User: One tyrosine stands out at this binding site: it is the only strand residue among helix and loop residues. The target is a DUF1801 domain-containing protein from Mucilaginibacter, and the binder is a nanobody.
Target sequence: LSKPEPYQSCLLALRDIILRANPDICHVRKYQVPFFTYKDKKLGYLWLNGKKLMLGFCVDKKLQMEINPDVKPKDKYESIQIDPNADLPVEFILQKLQHYIGLIKKVQ
Starting nanobody: QVQLQESGGGLVQAGGSLRLSCAASGSISDNYFMTWYRQAPGKQREWVATMNSQGFPYYASSVEGRFTLSRDNAKNTVYLQMNSLKPEDTAVYYCNLYQDGESYWGQGTQVTVSS

In silico complex, binder last:
């Protein structure tokens, strides 16, 4: 990480929270955007957009179509801005990780 | 279905300790979070600590260093060891299991810390 403080420490802490939540979560860099996968499926992303430190979650609609073609697929995205000077929203992050992992598991 | 039972609450002097237990029964997945929340009268429910299925603990900043999560896998039980208790820790403590997009809640156990 090459970002200035407090962003560097915050990014490392967030990365650690996310990677420790499940052993099948991996951190990858693709298309200049670092993101996290669960069993090779897109799970979320973490980036600094100007002054905004962003944590986002998603599920890939193509995978949903493969496993359950009777459900109209749509991308599910959500993101929050992280204040690097405040307590990290650990509970929220863990709940979202569990939720989105659950969606990926249903599609598989 | 999952059922949760909390126990171990009580009255304790400030500076004292209590250990809460959350016993789980039923169909538990290989990917879950078991979480302690607390709620004081007239306040919103507050996150305290979470343990994942691999045994890794996470703590709210207000309790880190004083509270410790542990687990007995043979009994499907998570424990919350609460040390250096303060009057502001007074609340009903709830155990929650979150798996596959669903929450399961216990009925709560009262912790009262007198000054």
């Amino acid at each position: 990480l090459s970002k200035p403080e407090p962003y560097q420490s915050c990014l490392l802490a967030l990365r650690d929270i996310i990677l420790r939540a499940n052993p099948d979560i991996c951190h990858v860099r693709k298309y200049q955007v670092p993101f996290f996968t669960y069993k090779d499926k897109k799970l979320g992303y973490l980036w600094l957009n100007g002054k905004k430190l962003m944590l986002g979650f998603c599920v890939d609609k193509k995978l949903q179509m493969e496993i359950n073609p009777d459900v109209k697929p749509k991308d599910k995205y959500e993101s929050i801005q992280i204040d690097p000077n405040a307590d990290l929203p650990v509970e929220f992050i863990l709940q979202k990780l569990q939720h989105y992992i659950g969606l990926i598991k249903k599609v598989q | 279905q999952v059922q949760l039972q909390e126990s171990g609450g009580g009255l304790v002097q400030a500076g004292g300790s209590l250990r809460l237990s959350c016993a789980a029964s039923g169909s538990i997945s290989d990917n879950y979070f078991m979480t302690w929340y607390r709620q004081a009268p007239g306040k919103q429910r507050e996150w305290v600590a979470t343990m994942n299925s691999q045994g890794f603990p996470y703590y709210a900043s207000s309790v880190e260093g004083r509270f410790t999560l542990s687990r007995d896998n043979a009994k499907n039980t998570v424990y919350l060891q609460m040390n250096s208790l303060k009057p502001e820790d007074t609340a009903v403590y709830y155990c929650n299991l979150y798996q596959d997009g669903e929450s399961y809640w216990g009925q709560g156990t009262q912790v009262t810390v007198s000054s």
What surrounds that tyrosine, and how far can the answers be trusted?

Reply: It is the target's Y38. Around it lie a greasy patch (I17, A21, V90, L94), a polar stretch (E91, Q95, Q98) and a positive charge, K105. The nanobody meets them with its three variable loops, CDR1 to CDR3, and some framework residues. Numbers simply count along each chain. Structures and binding effects alike are computed, not measured, and may be wrong.

User: Take a design with two mutations, Y32->V in CDR1 and Y98->H in CDR3. How does it compare with the start?

Reply: Predicted binding is unchanged, so the start remains the best design so far. Y32 only grazes the target's Q98, and V32 has no steady contact. Y98 packs against Q98 and makes a backbone H-bond to it; H98 keeps just the packing. Elsewhere, N52 and Y58 lose H-bonds to the target's backbone, while S29 gains one to K105 and N31 gains contacts with Q98 and I101. These gains and losses may roughly cancel.

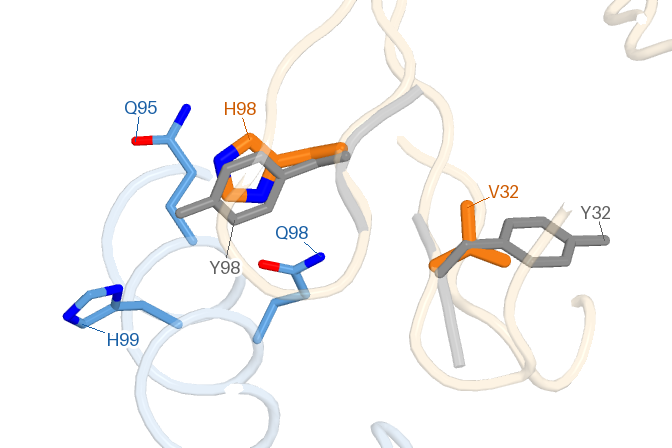
Close-up of Y32->V and Y98->H, with the old side chains in gray, the new ones in orange and the target's Q95, Q98 and H99 in blue. These views use one predicted model apiece and draw its polar contacts as dashes; the text counts only contacts that most of the models share.

User: Next, Y58->D in CDR2 together with Q99->Y in CDR3, again on the start?

Reply: This pair is predicted to impair binding severely, and the start stays in place. Y58 packs on the target's I17, V90 and L94, and its side chain H-bonds to the backbone of I17 and A21. Q99 has only a slight touch on Q98. The model gives no reliable pose for the new design, so its contacts can't be read. A small, charged D probably suits that greasy patch poorly, though Q99->Y may contribute too.

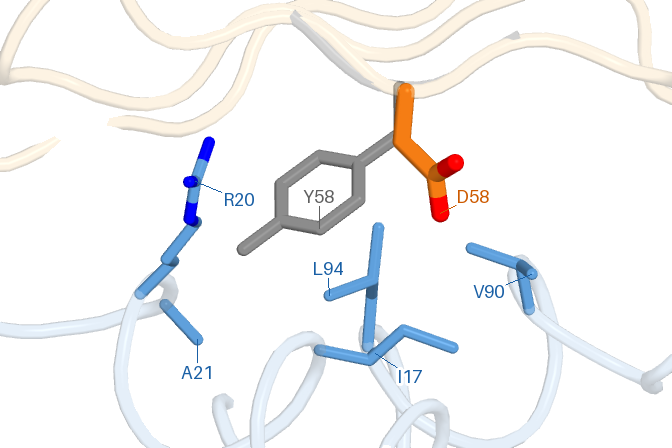
Close-up of Y58->D laid onto the earlier design's pose, with the target's I17, R20, A21, V90 and L94.

User: What about F56->Y alone, which adds a hydroxyl to a CDR2 ring?

Reply: Predicted affinity is about the same, so the mutation is not carried forward. F56 lightly brushes the target's R20, whereas Y56 packs against it. The fuller contact apparently adds little by itself.

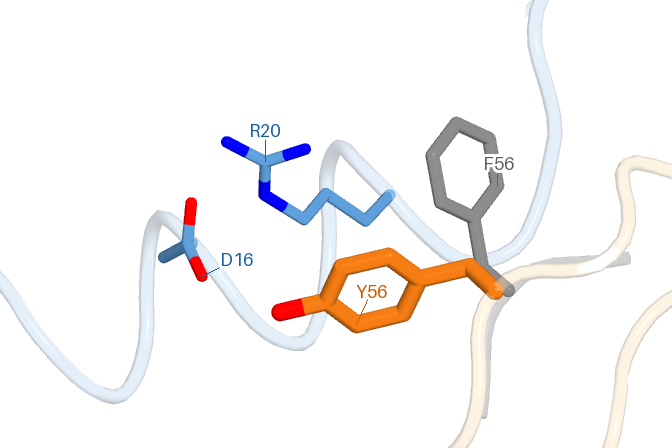
Close-up of F56->Y beside the target's D16 and R20.

User: And Y58->V by itself, exchanging the CDR2 tyrosine for a smaller, greasy side chain?

Reply: A large predicted loss; the start is still the best design so far. V58 is greasy, like the I17, V90 and L94 that Y58 packs on, but it has no ring and no hydroxyl to H-bond to the backbone of the target's I17 and A21. Greasiness alone is probably not enough here. The new pose is too uncertain to show what V58 would touch.

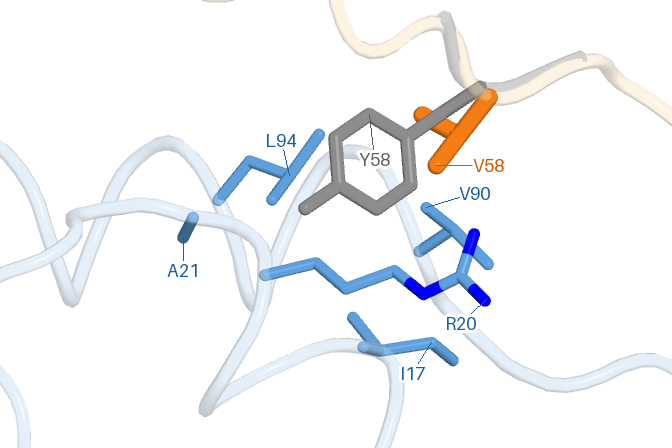
Close-up of Y58->V laid onto the earlier design's pose, near the target's I17, R20, A21, V90 and L94.

User: Does F33->Y in CDR1, a single added hydroxyl, change anything?

Reply: Yes, it is predicted to diminish binding greatly, and F33 stays. F33 packs on the target's A21, L94 and Q98. The modelled complex with Y33 isn't dependable enough to name its contacts. One plausible reason is that the added polar group sits badly against A21 and L94.

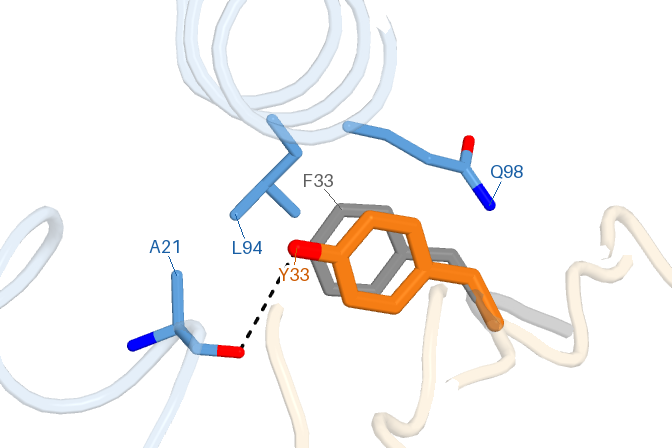
Close-up of F33->Y with the target's A21, L94 and Q98.

User: Now a design with N31->D in CDR1 and Q54->G in CDR2. Where does it land?

Reply: Predicted binding is unchanged, and neither mutation is kept. N31 H-bonds to the target's N22 and, through its backbone, to Q98. D31 keeps both, adding an H-bond to Y38 and a salt bridge with K105. Meanwhile Q54 packs on P23, a contact G54 loses for want of a side chain. The new charge pairing may be offset by that loss, but the pair can't prove it.

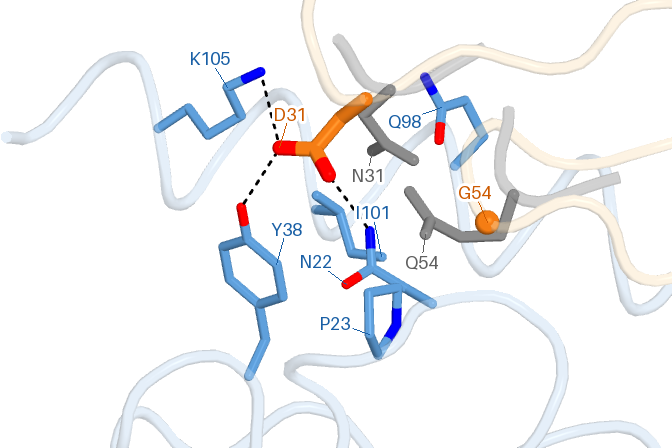
Close-up of N31->D and Q54->G with the target's N22, P23, Y38, Q98, I101 and K105.

User: Suppose N31->D is instead paired with F56->Y, still on the start?

Reply: This design is predicted to improve binding and becomes the best design so far, so D31 and Y56 are carried forward. D31 retains the H-bond to the target's N22 and forms a salt bridge with K105, although the backbone H-bond to Q98 no longer appears. Y56 packs on R20, where F56 only skims it. Since F56->Y alone made no predicted difference, N31->D is the likelier source of the gain, perhaps through its negative charge facing K105. A joint effect remains possible.

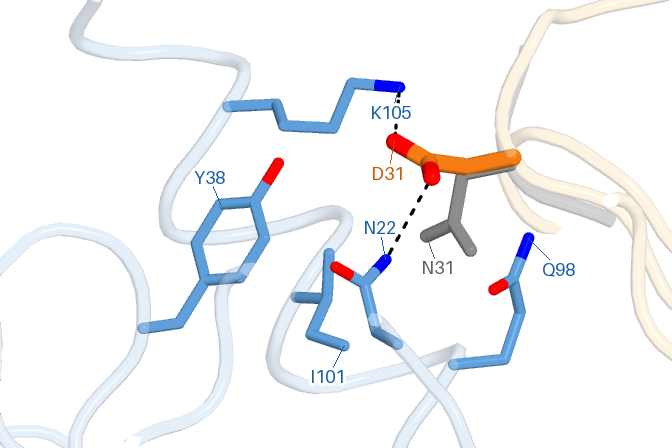
Close-up of N31->D with the target's N22, Y38, Q98, I101 and K105.

User: On that new best design, what do Y58->N in CDR2 and Y98->R in CDR3 do together?

Reply: Predicted binding is sharply reduced, so both tyrosines remain. Y58 has the same packing on the target's I17, V90 and L94 and the same H-bonds to backbone as before, and Y98 packs on Q98. No trustworthy pose emerges for the pair. N58 is polar but small, and likely can't fill the greasy contact; how much Y98->R adds is unknown.

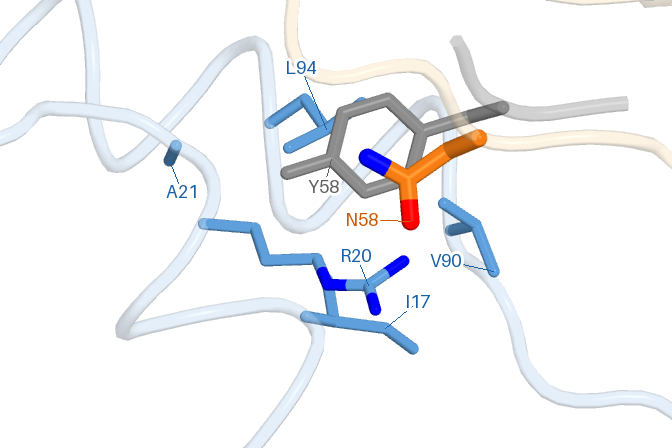
Close-up of Y58->N with the target's I17, R20, A21, V90 and L94.

User: How about Q54->L with Y58->V, two greasy replacements in CDR2?

Reply: Another large predicted loss, leaving the best design so far as it was. Q54 packs on the target's P23, while Y58 covers I17, V90 and L94 and H-bonds to the backbone of I17 and A21. The new contacts can't be modelled with confidence. Y58->V alone fared just as badly, so it could account for the result without help from Q54->L.

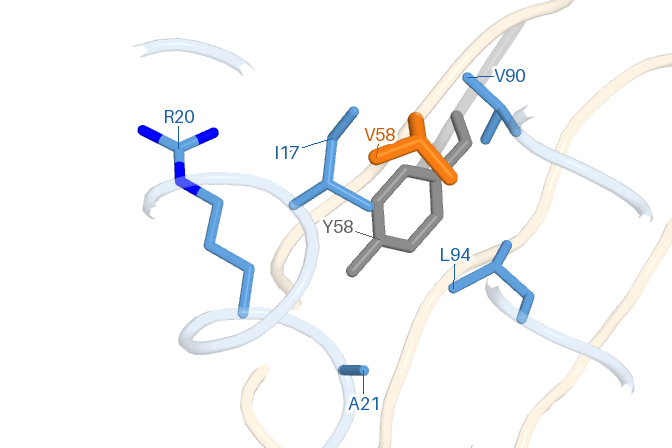
Close-up of Y58->V with the target's I17, R20, A21, V90 and L94.

User: Consider Y32->N in CDR1 plus S53->A in CDR2, on the same best design.

Reply: Predicted affinity is higher, and N32 and A53 join D31 and Y56 in the best design so far. The contacts don't explain why. Y32 has no steady contact with the target, and N32 just grazes Q98; position 53 has no steady contact before or after. Neither mutation can be credited separately.

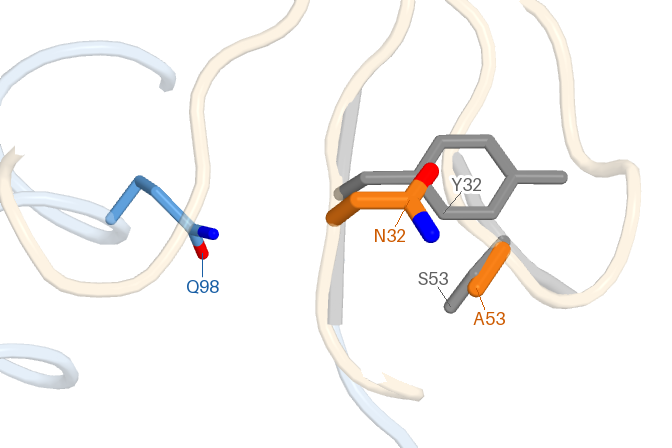
Close-up of Y32->N and S53->A near the target's Q98.

User: What follows from F33->V in CDR1 and N52->F in CDR2?

Reply: The design is predicted to impair binding heavily, and it is set aside. F33 packs on the target's A21, L94 and Q98, while the side chain of N52 H-bonds to the backbone of R20 and A21. The model can't place the changed complex reliably. V33 is smaller than F33, and F52 has no polar group to replace those H-bonds. Either change could hurt, and this pair doesn't separate them.

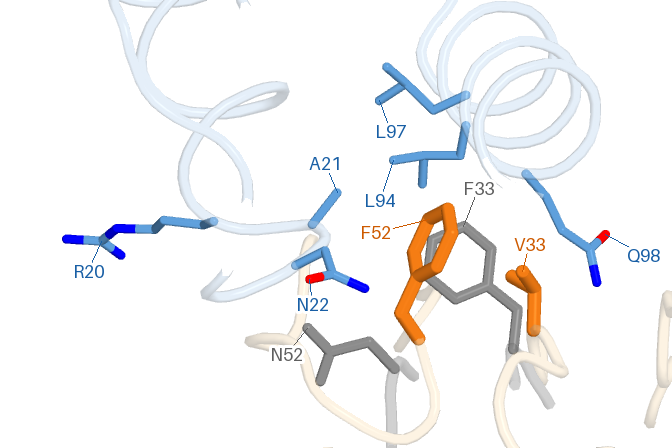
Close-up of F33->V and N52->F with the target's R20, A21, N22, L94, L97 and Q98.

User: And F33->N alongside Y56->W, one in CDR1 and the other in CDR2?

Reply: Predicted binding is much reduced, so F33 and Y56 stay. N33 still packs on the target's Q98 but no longer on A21 or L94. W56 packs on R20 just as Y56 does. D31 also loses its H-bond to Y38 and its backbone H-bond to Q98. The likeliest weak point is N33, too small and polar to replace a greasy ring, though the mutations came together.

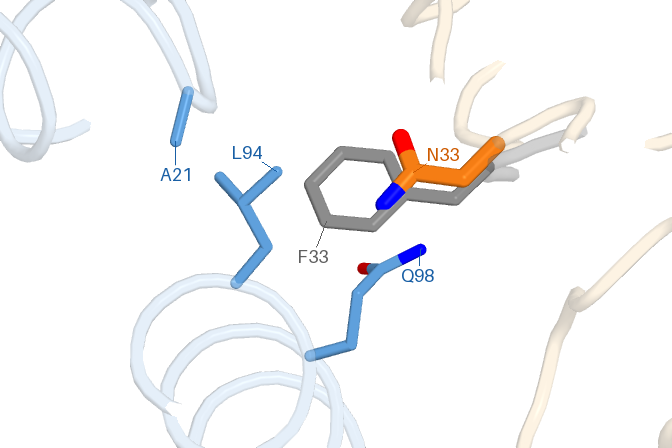
Close-up of F33->N with the target's A21, L94 and Q98.

User: Try Y58->I in CDR2 with D100->E in CDR3, which keeps the negative charge.

Reply: A severe predicted loss, and nothing is carried forward. Y58 packs on the target's I17, V90 and L94 and H-bonds to the backbone of I17 and A21; D100 forms a salt bridge with K105. What the new side chains touch is unclear, as the pose is unreliable. I58 is greasy, yet like V58 it lacks the ring and hydroxyl. E100 keeps the charge on a longer side chain, and its share of the loss is unknown.

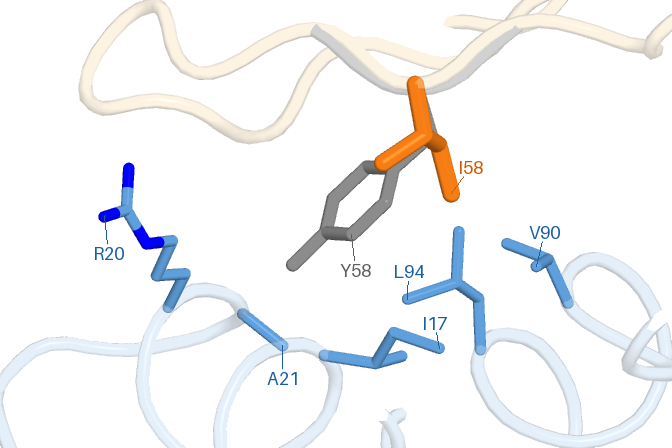
Close-up of Y58->I laid onto the earlier design's pose, with the target's I17, R20, A21, V90 and L94.

User: What if both acids are neutralized, with D31->N in CDR1 and D100->S in CDR3?

Reply: That is predicted to diminish binding drastically, so both acids are retained. Each forms a salt bridge with the target's K105. D31 also packs on K105, H-bonds to N22 and Y38, and makes a backbone H-bond to Q98. The new arrangement can't be modelled confidently. Removing two negative charges that face a positive one is a plausible cause, but the design doesn't show which matters more.

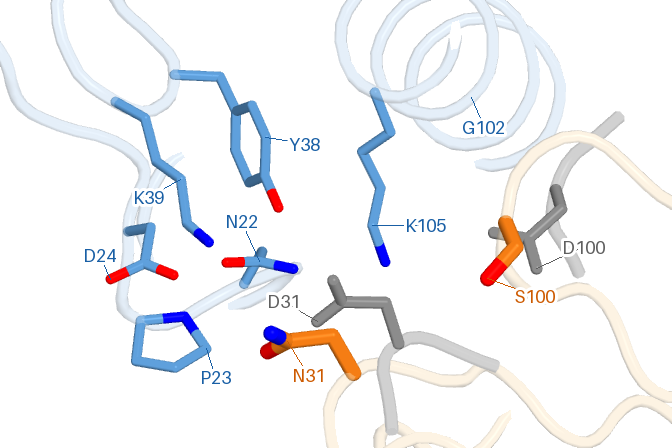
Close-up of D31->N and D100->S with the target's N22, P23, D24, Y38, K39, G102 and K105.

User: Next come Y56->R in CDR2 and Y98->F in CDR3. What is the effect?

Reply: Predicted affinity is lower, plainly though not drastically, and the best design so far stands. F98 keeps everything Y98 had: packing on the target's Q98 and H99 and the backbone H-bond to Q98. R56 still packs on R20 and gains a salt bridge with D16, but it brings a positive charge close to R20's own. That repulsion may outweigh the new pairing, although Y98->F isn't cleared by this design.

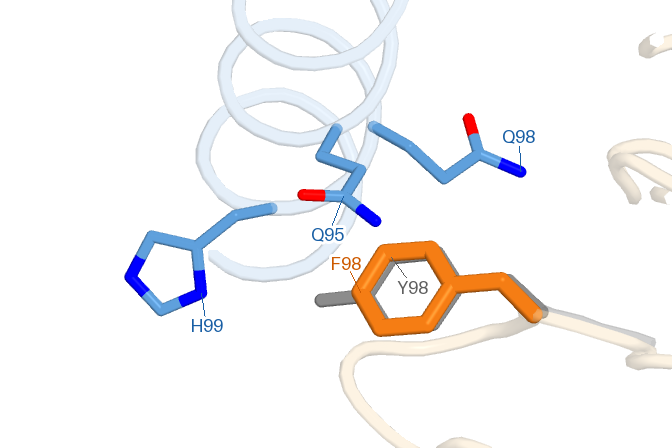
Close-up of Y98->F with the target's Q95, Q98 and H99.

User: Where does a design with T50->D and Y58->R, both facing the target from CDR2, end up?

Reply: Far lower in predicted binding, so T50 and Y58 remain. T50 packs on the target's L94; Y58 packs there too, as well as on I17 and V90, and H-bonds to the backbone of I17 and A21. With no dependable pose, the new contacts are unknown. Two charged side chains probably fit poorly beside such greasy residues, but their effects can't be told apart.

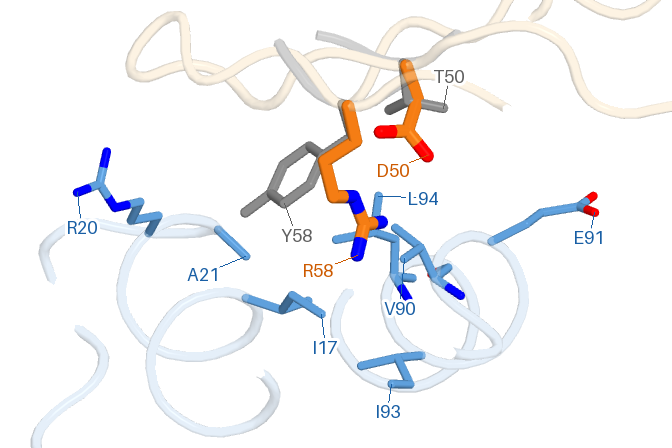
Close-up of T50->D and Y58->R laid onto the earlier design's pose, with the target's I17, R20, A21, V90, E91, I93 and L94.

User: And Y58->R with Y56->L instead?

Reply: Again a large predicted loss, and neither mutation is adopted. Y56 packs on the target's R20, and Y58 makes the same greasy contacts and H-bonds to backbone described above. The model reaches no firm pose. R58 is long but charged, which likely suits I17, V90 and L94 badly; the part played by Y56->L stays open.

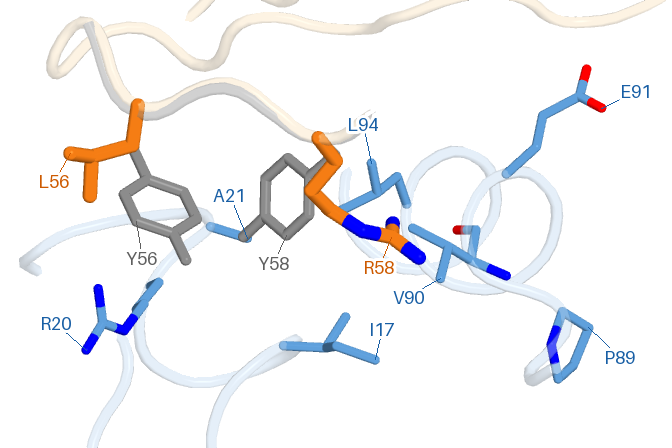
Close-up of Y56->L and Y58->R laid onto the earlier design's pose, with the target's I17, R20, A21, P89, V90, E91 and L94.

User: Finally for CDR3, what does S103->K do to the best design so far?

Reply: It is predicted to boost binding, and K103 is carried forward. S103 has no steady contact with the target, whereas K103 H-bonds to Q95. Y98 now packs on Q95 as well as Q98. A longer polar side chain probably reaches a polar residue that the short S103 does not.

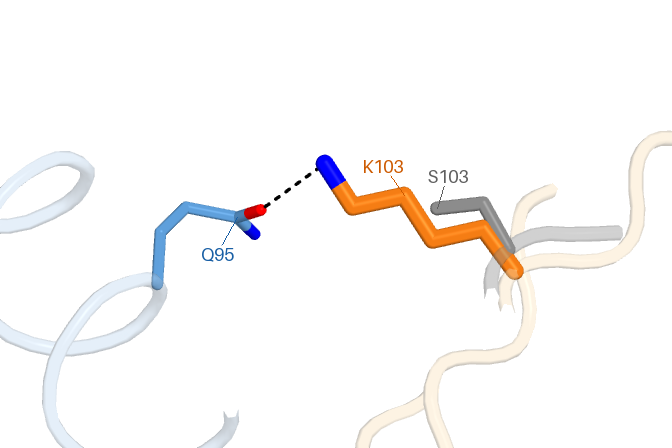
Close-up of S103->K with the target's Q95.

User: Which design is the best overall, then?

Reply: The one carrying N31->D, Y32->N, S53->A, F56->Y and S103->K. Its predicted binding is far better than the start's, and its modelled interface is confident.
Final nanobody: QVQLQESGGGLVQAGGSLRLSCAASGSISDDNFMTWYRQAPGKQREWVATMNAQGYPYYASSVEGRFTLSRDNAKNTVYLQMNSLKPEDTAVYYCNLYQDGEKYWGQGTQVTVSS

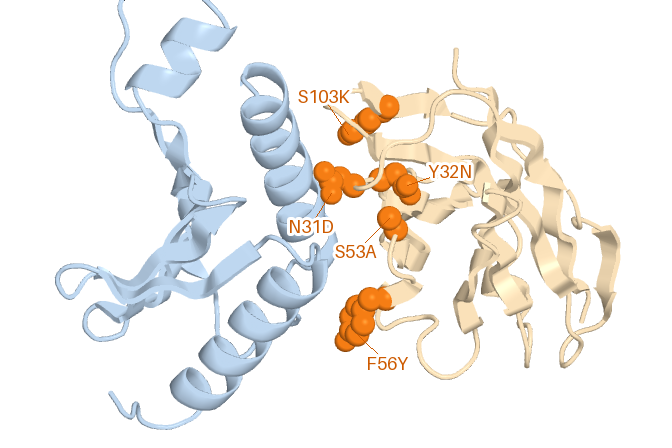
The whole final complex, with the target in pale blue, the binder in pale orange and the side chains that differ from the start as orange spheres.

User: So what does this target want from a binder?

Reply: The predictions favor a greasy, aromatic center with acids at one edge. Y58 matters most clearly: V58 alone brings a large predicted loss, and every design with D, N, I or R there does badly too. The target's I17, V90 and L94 seem to want a ring, and the backbone of I17 and A21 a polar group that can H-bond. At position 33, keep F against A21 and L94; even Y33 alone is predicted to be much worse, and the designs with V or N also fail.

For the target's K105, the predictions favor negative charge from D31 and D100. Neutralizing both is costly, though their separate shares are unknown. N52, which H-bonds to the backbone of R20 and A21, and T50, which packs on L94, look worth keeping, but both were changed only alongside a sensitive position.

Position 56 is more forgiving. F and Y are predicted to be equal when swapped alone, while R beside the target's R20 is best avoided, with some doubt because it was paired. Position 98 is uncertain: H came with no predicted change, and F and R only in poorer pairs. At 103, a K that reaches Q95 is favored. N32 and A53 helped as a pair, for reasons the contacts don't reveal.